The target is the transcriptional repressor NsrR.

Target sequence: MLSYTCKTAIKAVIYLATTPETGLKKSIGDIADHIGASGHTVSKMLQTLVKRGVINSTKGPSGGFYMSREQTLQPIMHIVDAIDGMGLFKECGLGLSQCSETHPCPIHEQYKKPRELLEKLFRENRVEDLRQPVNSGLAYLIG

Starting minibinder: QDEKLSSKQLQAAFLLFFLLADDEDDERAALMFLQYLHENDFEDMSESSFRKKMKAIREKVKNQ

This is the structural model for those sequences.
Amino acid sequence: MLSYTCKTAIKAVIYLATTPETGLKKSIGDIADHIGASGHTVSKMLQTLVKRGVINSTKGPSGGFYMSREQTLQPIMHIVDAIDGMGLFKECGLGLSQCSETHPCPIHEQYKKPRELLEKLFRENRVEDLRQPVNSGLAYLIG
Amino acid sequence: QDEKLSSKQLQAAFLLFFLLADDEDDERAALMFLQYLHENDFEDMSESSFRKKMKAIREKVKNQ
């Protein structure tokens, strides 16, 4: 399945996407508080996302992290690739490196369909699609 | 808001649920729910119906 860092990164990106048109920049503290992660972990992960072009940053007292409108149109898979790479979807869904279509492990068949469905969802859904899809407890992350 | 969710909105709602899964029971519940949605071709359902079905699946997993 996805790493903790990757899940955290997707949550951070969705949070940043809630205000792309205002240009409001978020601090590491703002982001960490909203997604429930440590500031140190969030800081390192955000730098990776900036380097890969997923999000932007600016320096200074009014600086912080933000997304452009164009960046909200990127698929969720782009975030997964930036943090974990694409290897997860080519191997066993539980991270067994030797499991494949040609060399299945004992649990390969059980997780093949859920893994294929998840990959499809990550490719077909954009950051914008997750911005405010549900006004329920599941959507409290993005407000 | 109890509006019917489109297929696209159901996919997004599921992804948010999956991202909030904290432990093995919640991940297992998410996989069962994903299979349910797929078997029903992500057909329209209300937000409250989505939450109700998800809660029922989570409770089934916890009681095993």

None of these binders was made or tested, so every structure and binding effect here is a prediction.

True or false: swapping the starting binder's Phe18 to Met and Phe42 to Ala would favor binding?

Result: False; it is predicted to disfavor binding, and the starting design remains the template, our best so far. Phe18, on the first helix, sits among the target's Met1, Leu2, Lys7, Leu118 and Phe122, while Phe42, in a loop, only grazes its Leu121. The mutant cannot be placed reliably on the target. Losing the well-surrounded ring at 18 is the likelier cause.

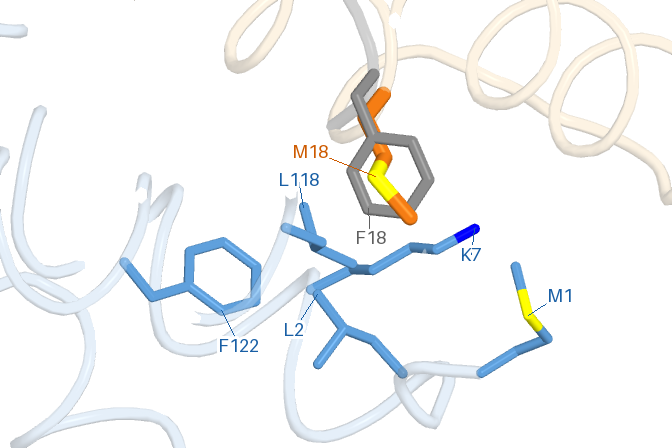
Phe18 to Met beside target Met1, Leu2, Lys7, Leu118 and Phe122, with the old side chain gray, the new one orange and target residues blue. Throughout, dashed lines are the polar contacts of just the one model drawn; some don't hold up in repeat predictions, and the text doesn't count them.

Does the binder attach better after Leu16 to Ile and Ala29 to Gly?

Result: Yes, it is predicted to attach better, and this mutant becomes the template. Leu16 rests on the target's Pro133, whereas Ile reaches Leu130, Ala139 and Leu141, suggesting that its branched shape suits this nonpolar patch. Position 29 has no lasting contact either way, but the binder's nearby Arg28 and Met32 now meet target Tyr111, so both swaps may matter.

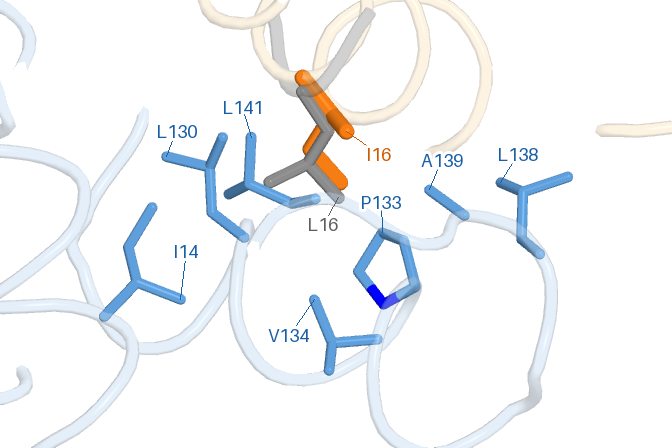
Leu16 to Ile near target Leu130, Pro133, Ala139 and Leu141.

How would Glu3 to Lys and Glu39 to Asp change engagement with the target?

Result: They strengthen predicted engagement and join the template. Neither position, in the opening loop and second helix respectively, holds a steady contact before or after, so contacts do not explain the gain.

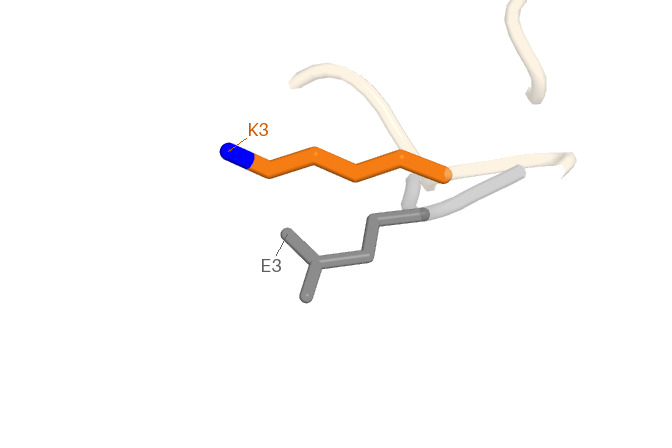
Glu3 to Lys, with no target residue close enough to draw.

True or false: Glu27 to Gln with Met32 to Leu would improve on the template?

Result: False; predicted binding is weaker. On the second helix, Gln27 keeps Glu's contact with target Met1. Met32 spans the target's Gln110, Tyr111 and Pro114, but Leu misses Pro114, perhaps for lack of reach.

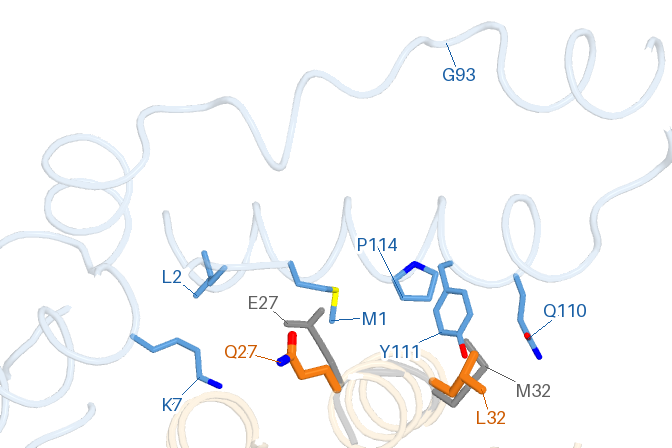
Glu27 to Gln and Met32 to Leu near target Met1, Gln110, Tyr111 and Pro114.

After Leu19 to Ile and Lys62 to Arg, is the target held more tightly?

Result: Yes, the predicted hold is tighter, and both swaps carry forward. Leu19 touches the target's Ile10, and Ile adds its Lys7. Position 62, on the third helix, has no steady contact, so a snugger fit at 19 is the more plausible reason.

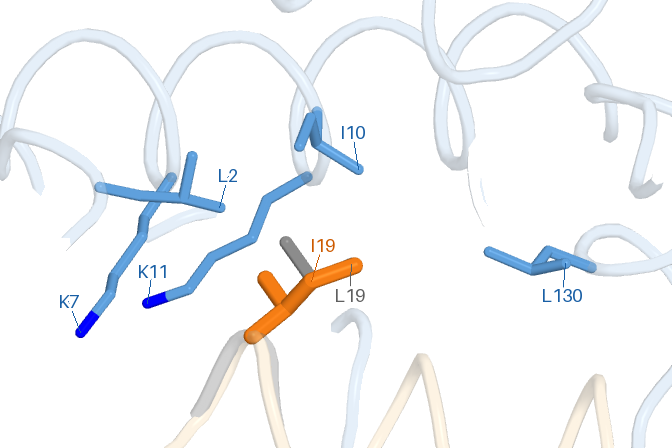
Leu19 to Ile beside target Lys7 and Ile10.

What would Glu24 to Asp and Arg28 to Ile do to engagement?

Result: They weaken it in the prediction. The shorter Asp24 loses Glu's contact with target Met1. Ile28 still meets Tyr111, but the binder's Leu31 and Met32 slip off Leu118 and Gln110 respectively, hinting that the second helix sits less well.

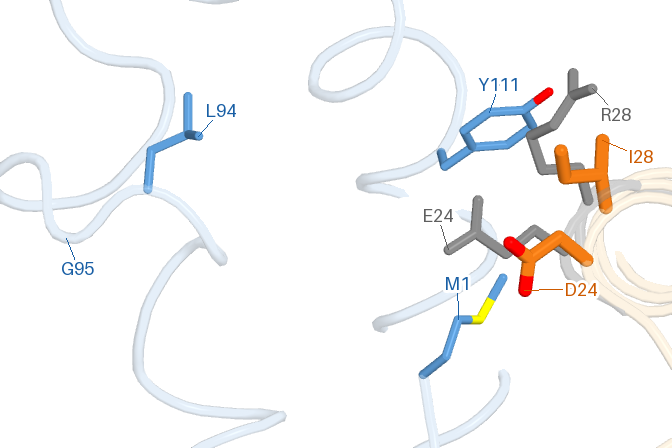
Glu24 to Asp and Arg28 to Ile near target Met1 and Tyr111.

True or false: Gln11 to Met with Leu15 to Ala would favor binding?

Result: False; predicted binding falls sharply. Gln11 lies against target Leu121 and hydrogen-bonds to Asn125, while Met only brushes them. Leu15 nestles among the target's Leu121, Phe122, Asn125 and Leu130, and Ala keeps just Leu130, probably leaving a hollow in the hydrophobic core of the interface.

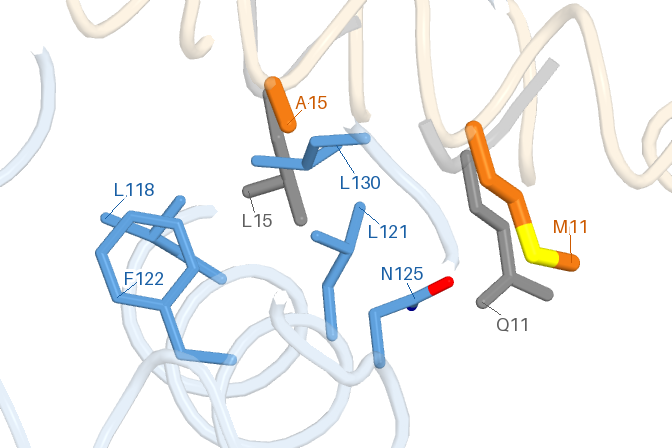
Gln11 to Met and Leu15 to Ala near target Leu121, Phe122, Asn125 and Leu130.

Does the binder attach better with Glu27 to Gln, Glu47 to Arg and Arg51 to Trp?

Result: No, it is predicted to attach far less well. In this template Glu27 forms a salt bridge with target Lys7, which neutral Gln cannot keep. On the third helix, Arg47 and Trp51 gain contacts with the target's Tyr140 and Leu141, but the mutant fares badly all the same. The lost charge pair may be only part of the reason.

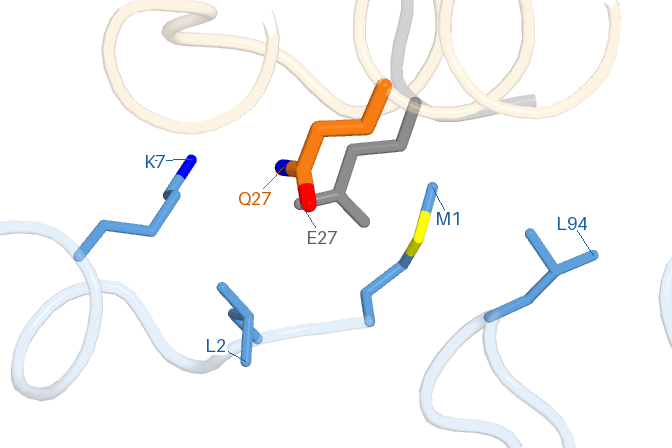
Glu27 to Gln beside target Met1 and Lys7.

How would Gln11 to Lys, Ala13 to Met and Leu20 to Lys affect engagement?

Result: They strengthen predicted engagement, giving a new template. Lys11 stays on target Leu121 but gives up the hydrogen bond to Asn125. Met13 settles against Leu138, which Ala scarcely reaches. Leu20 touches the target's Lys11 and Leu141; Lys20 instead lies along Tyr140 and Leu141 and hydrogen-bonds to the Tyr140 backbone. A better grip on the target's C-terminal tail is a reasonable explanation, though no swap can be credited alone.

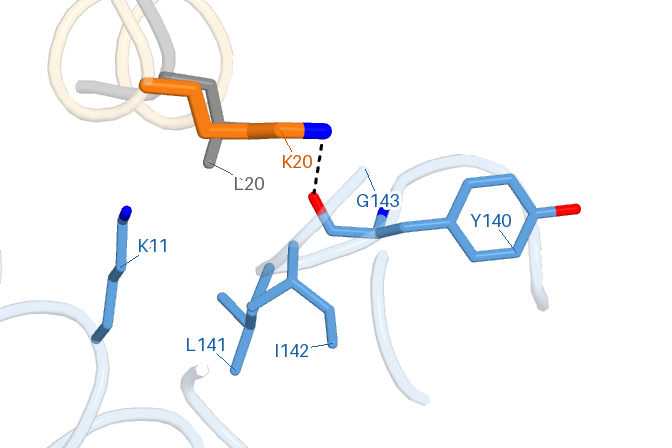
Leu20 to Lys near target Lys11, Tyr140 and Leu141.

True or false: Arg28 to Val with His38 to Phe would favor binding?

Result: False; the prediction is for weaker binding, and the template stands. Val28 keeps target Tyr111, and Phe38 adds Lys113 to His's contact with Leu117. However, the binder's Gln35 leaves Pro114 and its Glu47 leaves Leu138, so the local gain may come at the expense of the wider fit.

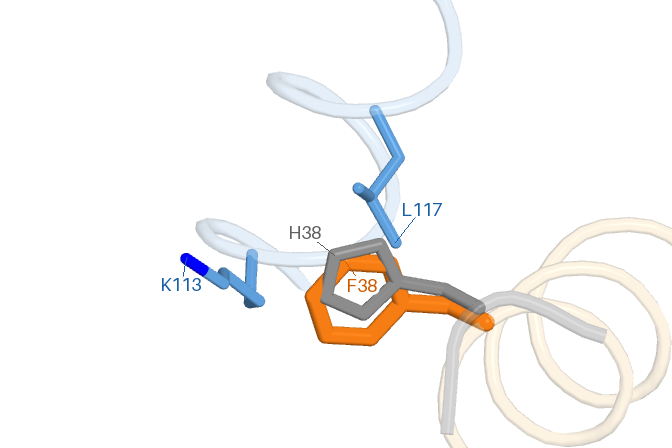
His38 to Phe beside target Lys113 and Leu117.

Is attachment better after Leu15 to Phe and Arg28 to Leu?

Result: No, it is expected to be poorer. Leu28 still touches target Tyr111. Phe15 reaches farther, to the target's Ile10 and Ile76, but loses Asn125, and the binder's Ile16 comes off Leu130. The ring may be too bulky for a site that Leu already fills.

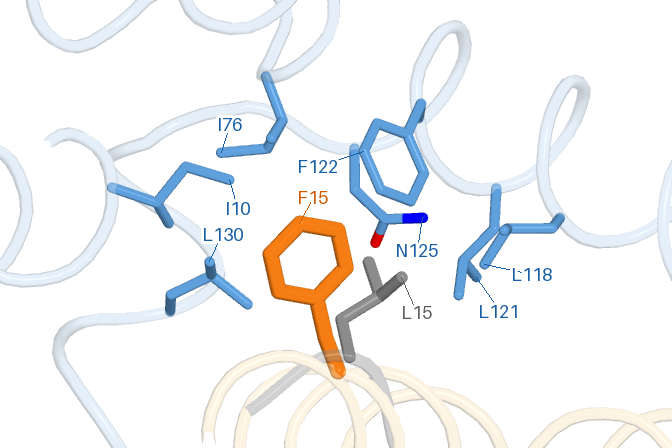
Leu15 to Phe among target Ile10, Ile76, Leu121, Phe122 and Leu130.

How would Arg28 to Glu and Met32 to Leu change engagement?

Result: They weaken modelled engagement. Glu28 keeps target Tyr111 despite the reversed charge, while Leu32 again falls short of Pro114. That repeated loss suggests Met's longer, flexible chain is useful here.

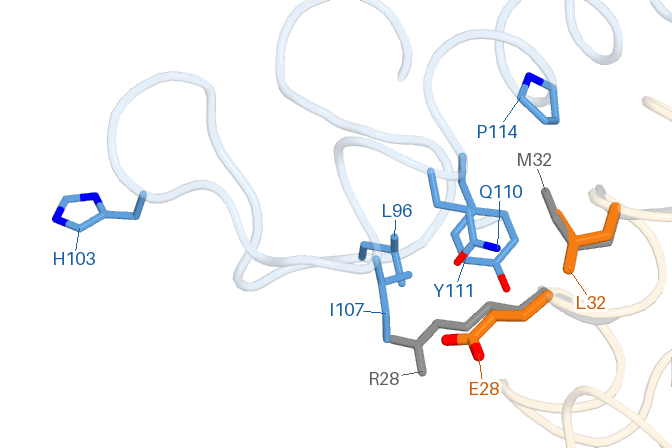
Arg28 to Glu and Met32 to Leu near target Gln110, Tyr111 and Pro114.

True or false: Lys20 to Arg with Gln35 to Phe would favor binding?

Result: False; it is computed to disfavor binding. Arg20 retains Lys's contacts and adds a hydrogen bond to the backbone of target Gly143. Phe35 keeps Gln's contact with Pro114 and adds Lys113. These gains leave the decline unexplained.

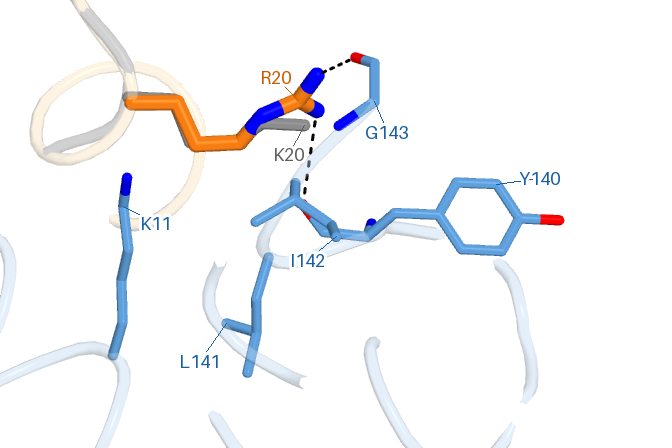
Lys20 to Arg beside target Tyr140, Leu141 and Gly143.

Does the binder hold on better after Gln9 to Arg, Phe18 to Gln and Met32 to Thr?

Result: No, its predicted hold is weaker. Gln9 only skims target Leu138, whereas Arg rests on Pro133 and Leu138 and hydrogen-bonds to Gln132. But polar Gln18 abandons the hydrophobic cluster of Leu2, Leu118 and Phe122, and short Thr32 retains only a faint touch on Tyr111. The salt bridge from binder Glu27 also disappears. These losses probably outweigh what Arg adds.

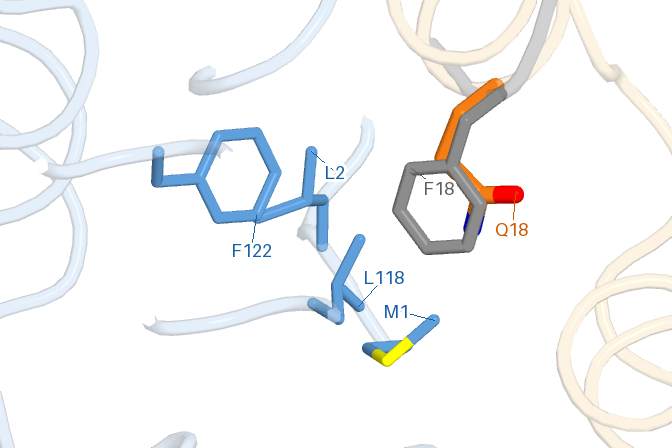
Phe18 to Gln near target Leu2, Leu118 and Phe122.

What would Met13 to Leu and Leu34 to Ser do to engagement?

Result: They greatly weaken predicted engagement. Leu13 preserves the contact with target Leu138. Leu34, on the second helix, lies against the target's Leu117, Leu118 and Leu121, and small, polar Ser hardly reaches that surface. Uncovering this leucine patch is the likely cost, even though the binder's Phe14 and Phe42 pick up contacts there.

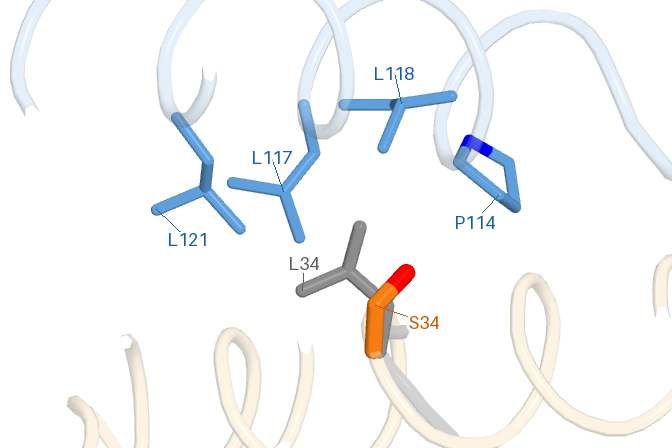
Leu34 to Ser beside target Leu117, Leu118 and Leu121.

True or false: Lys11 to Gln with Leu34 to Phe would favor binding?

Result: False; predicted binding is much weaker. Gln11 restores the hydrogen bond to target Asn125, but Phe34 keeps only Leu121 from the leucine patch, and the binder's Leu31 and Met32 lose Tyr111. Since earlier templates carried Gln11, the ring is the stronger suspect. Together with the Ser mutant, this suggests that position 34 needs the right shape as well as hydrophobicity.

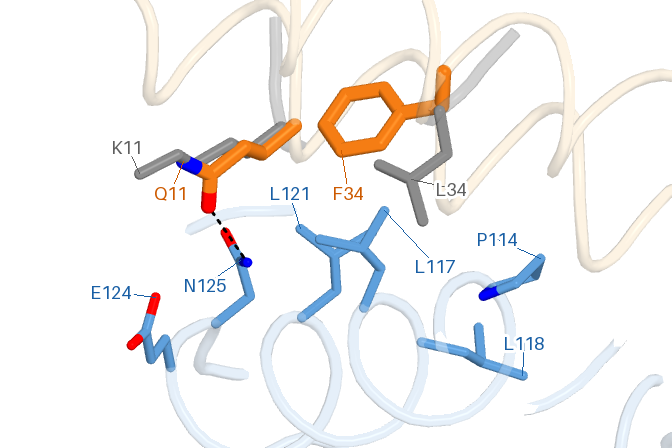
Lys11 to Gln and Leu34 to Phe near target Leu117, Leu118, Leu121 and Asn125.

Is the binder better attached after Leu31 to Ile and Gln35 to His?

Result: No, it is predicted to attach less well. Leu31 bridges the target's Tyr111, Pro114 and Leu118, while Ile keeps only Pro114. His35 adds Lys113, but the binder's Arg28 and Met32 lose Tyr111 and its Leu34 loses Leu121. Branching close to the backbone at 31 may unsettle this helix's fit.

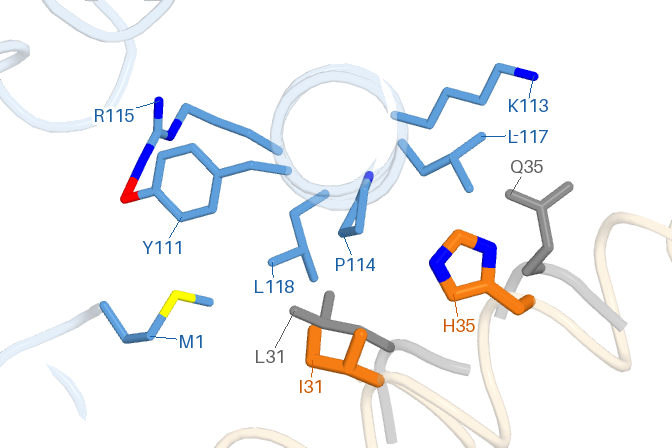
Leu31 to Ile and Gln35 to His near target Tyr111, Lys113, Pro114 and Leu118.

The best design overall is the template last updated with Lys11, Met13 and Lys20, which also carries Lys3, Ile16, Ile19, Gly29, Asp39 and Arg62. It is predicted to bind far better than the starting design, with a confidently modelled interface.

Final sequence: QDKKLSSKQLKAMFLIFFIKADDEDDERGALMFLQYLHDNDFEDMSESSFRKKMKAIREKVRNQ

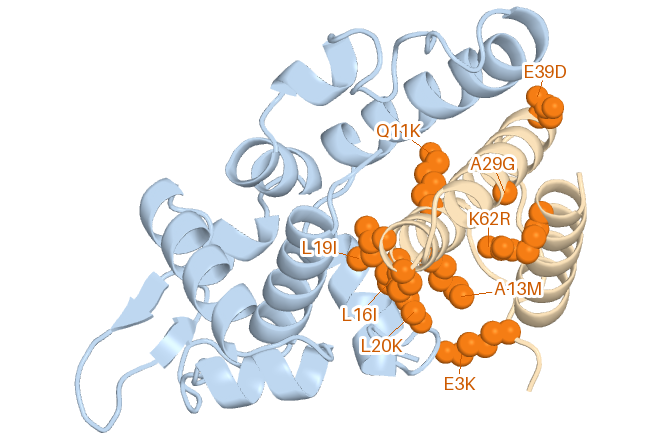
The final complex, with the target pale blue, the binder pale orange and side chains that differ from the start shown as orange spheres.

So what does NsrR want from a binder? Every mutant combines swaps, so single-position preferences are inferences, but the predictions favor a closely fitted hydrophobic face across two helices. On the first, they favor Leu15 and Phe18 around the target's Phe122, Ile16 by Leu130 and Pro133, and Ile19 by Lys7 and Ile10. On the second, they favor Leu31 and a long, flexible Met32 by the target's Tyr111 and Pro114, with Leu34 on the leucine patch.

Around that core, the predictions favor Met13 and Lys20 against the target's tail, an acidic Glu27 opposite its Lys7, and Arg28 left on Tyr111. They argue against small or polar replacements at 15, 18, 32 and 34, aromatic rings at 15 and 34, and bulky swaps at the rim, such as Phe at 35 or 38, whose extra contacts come with no predicted gain.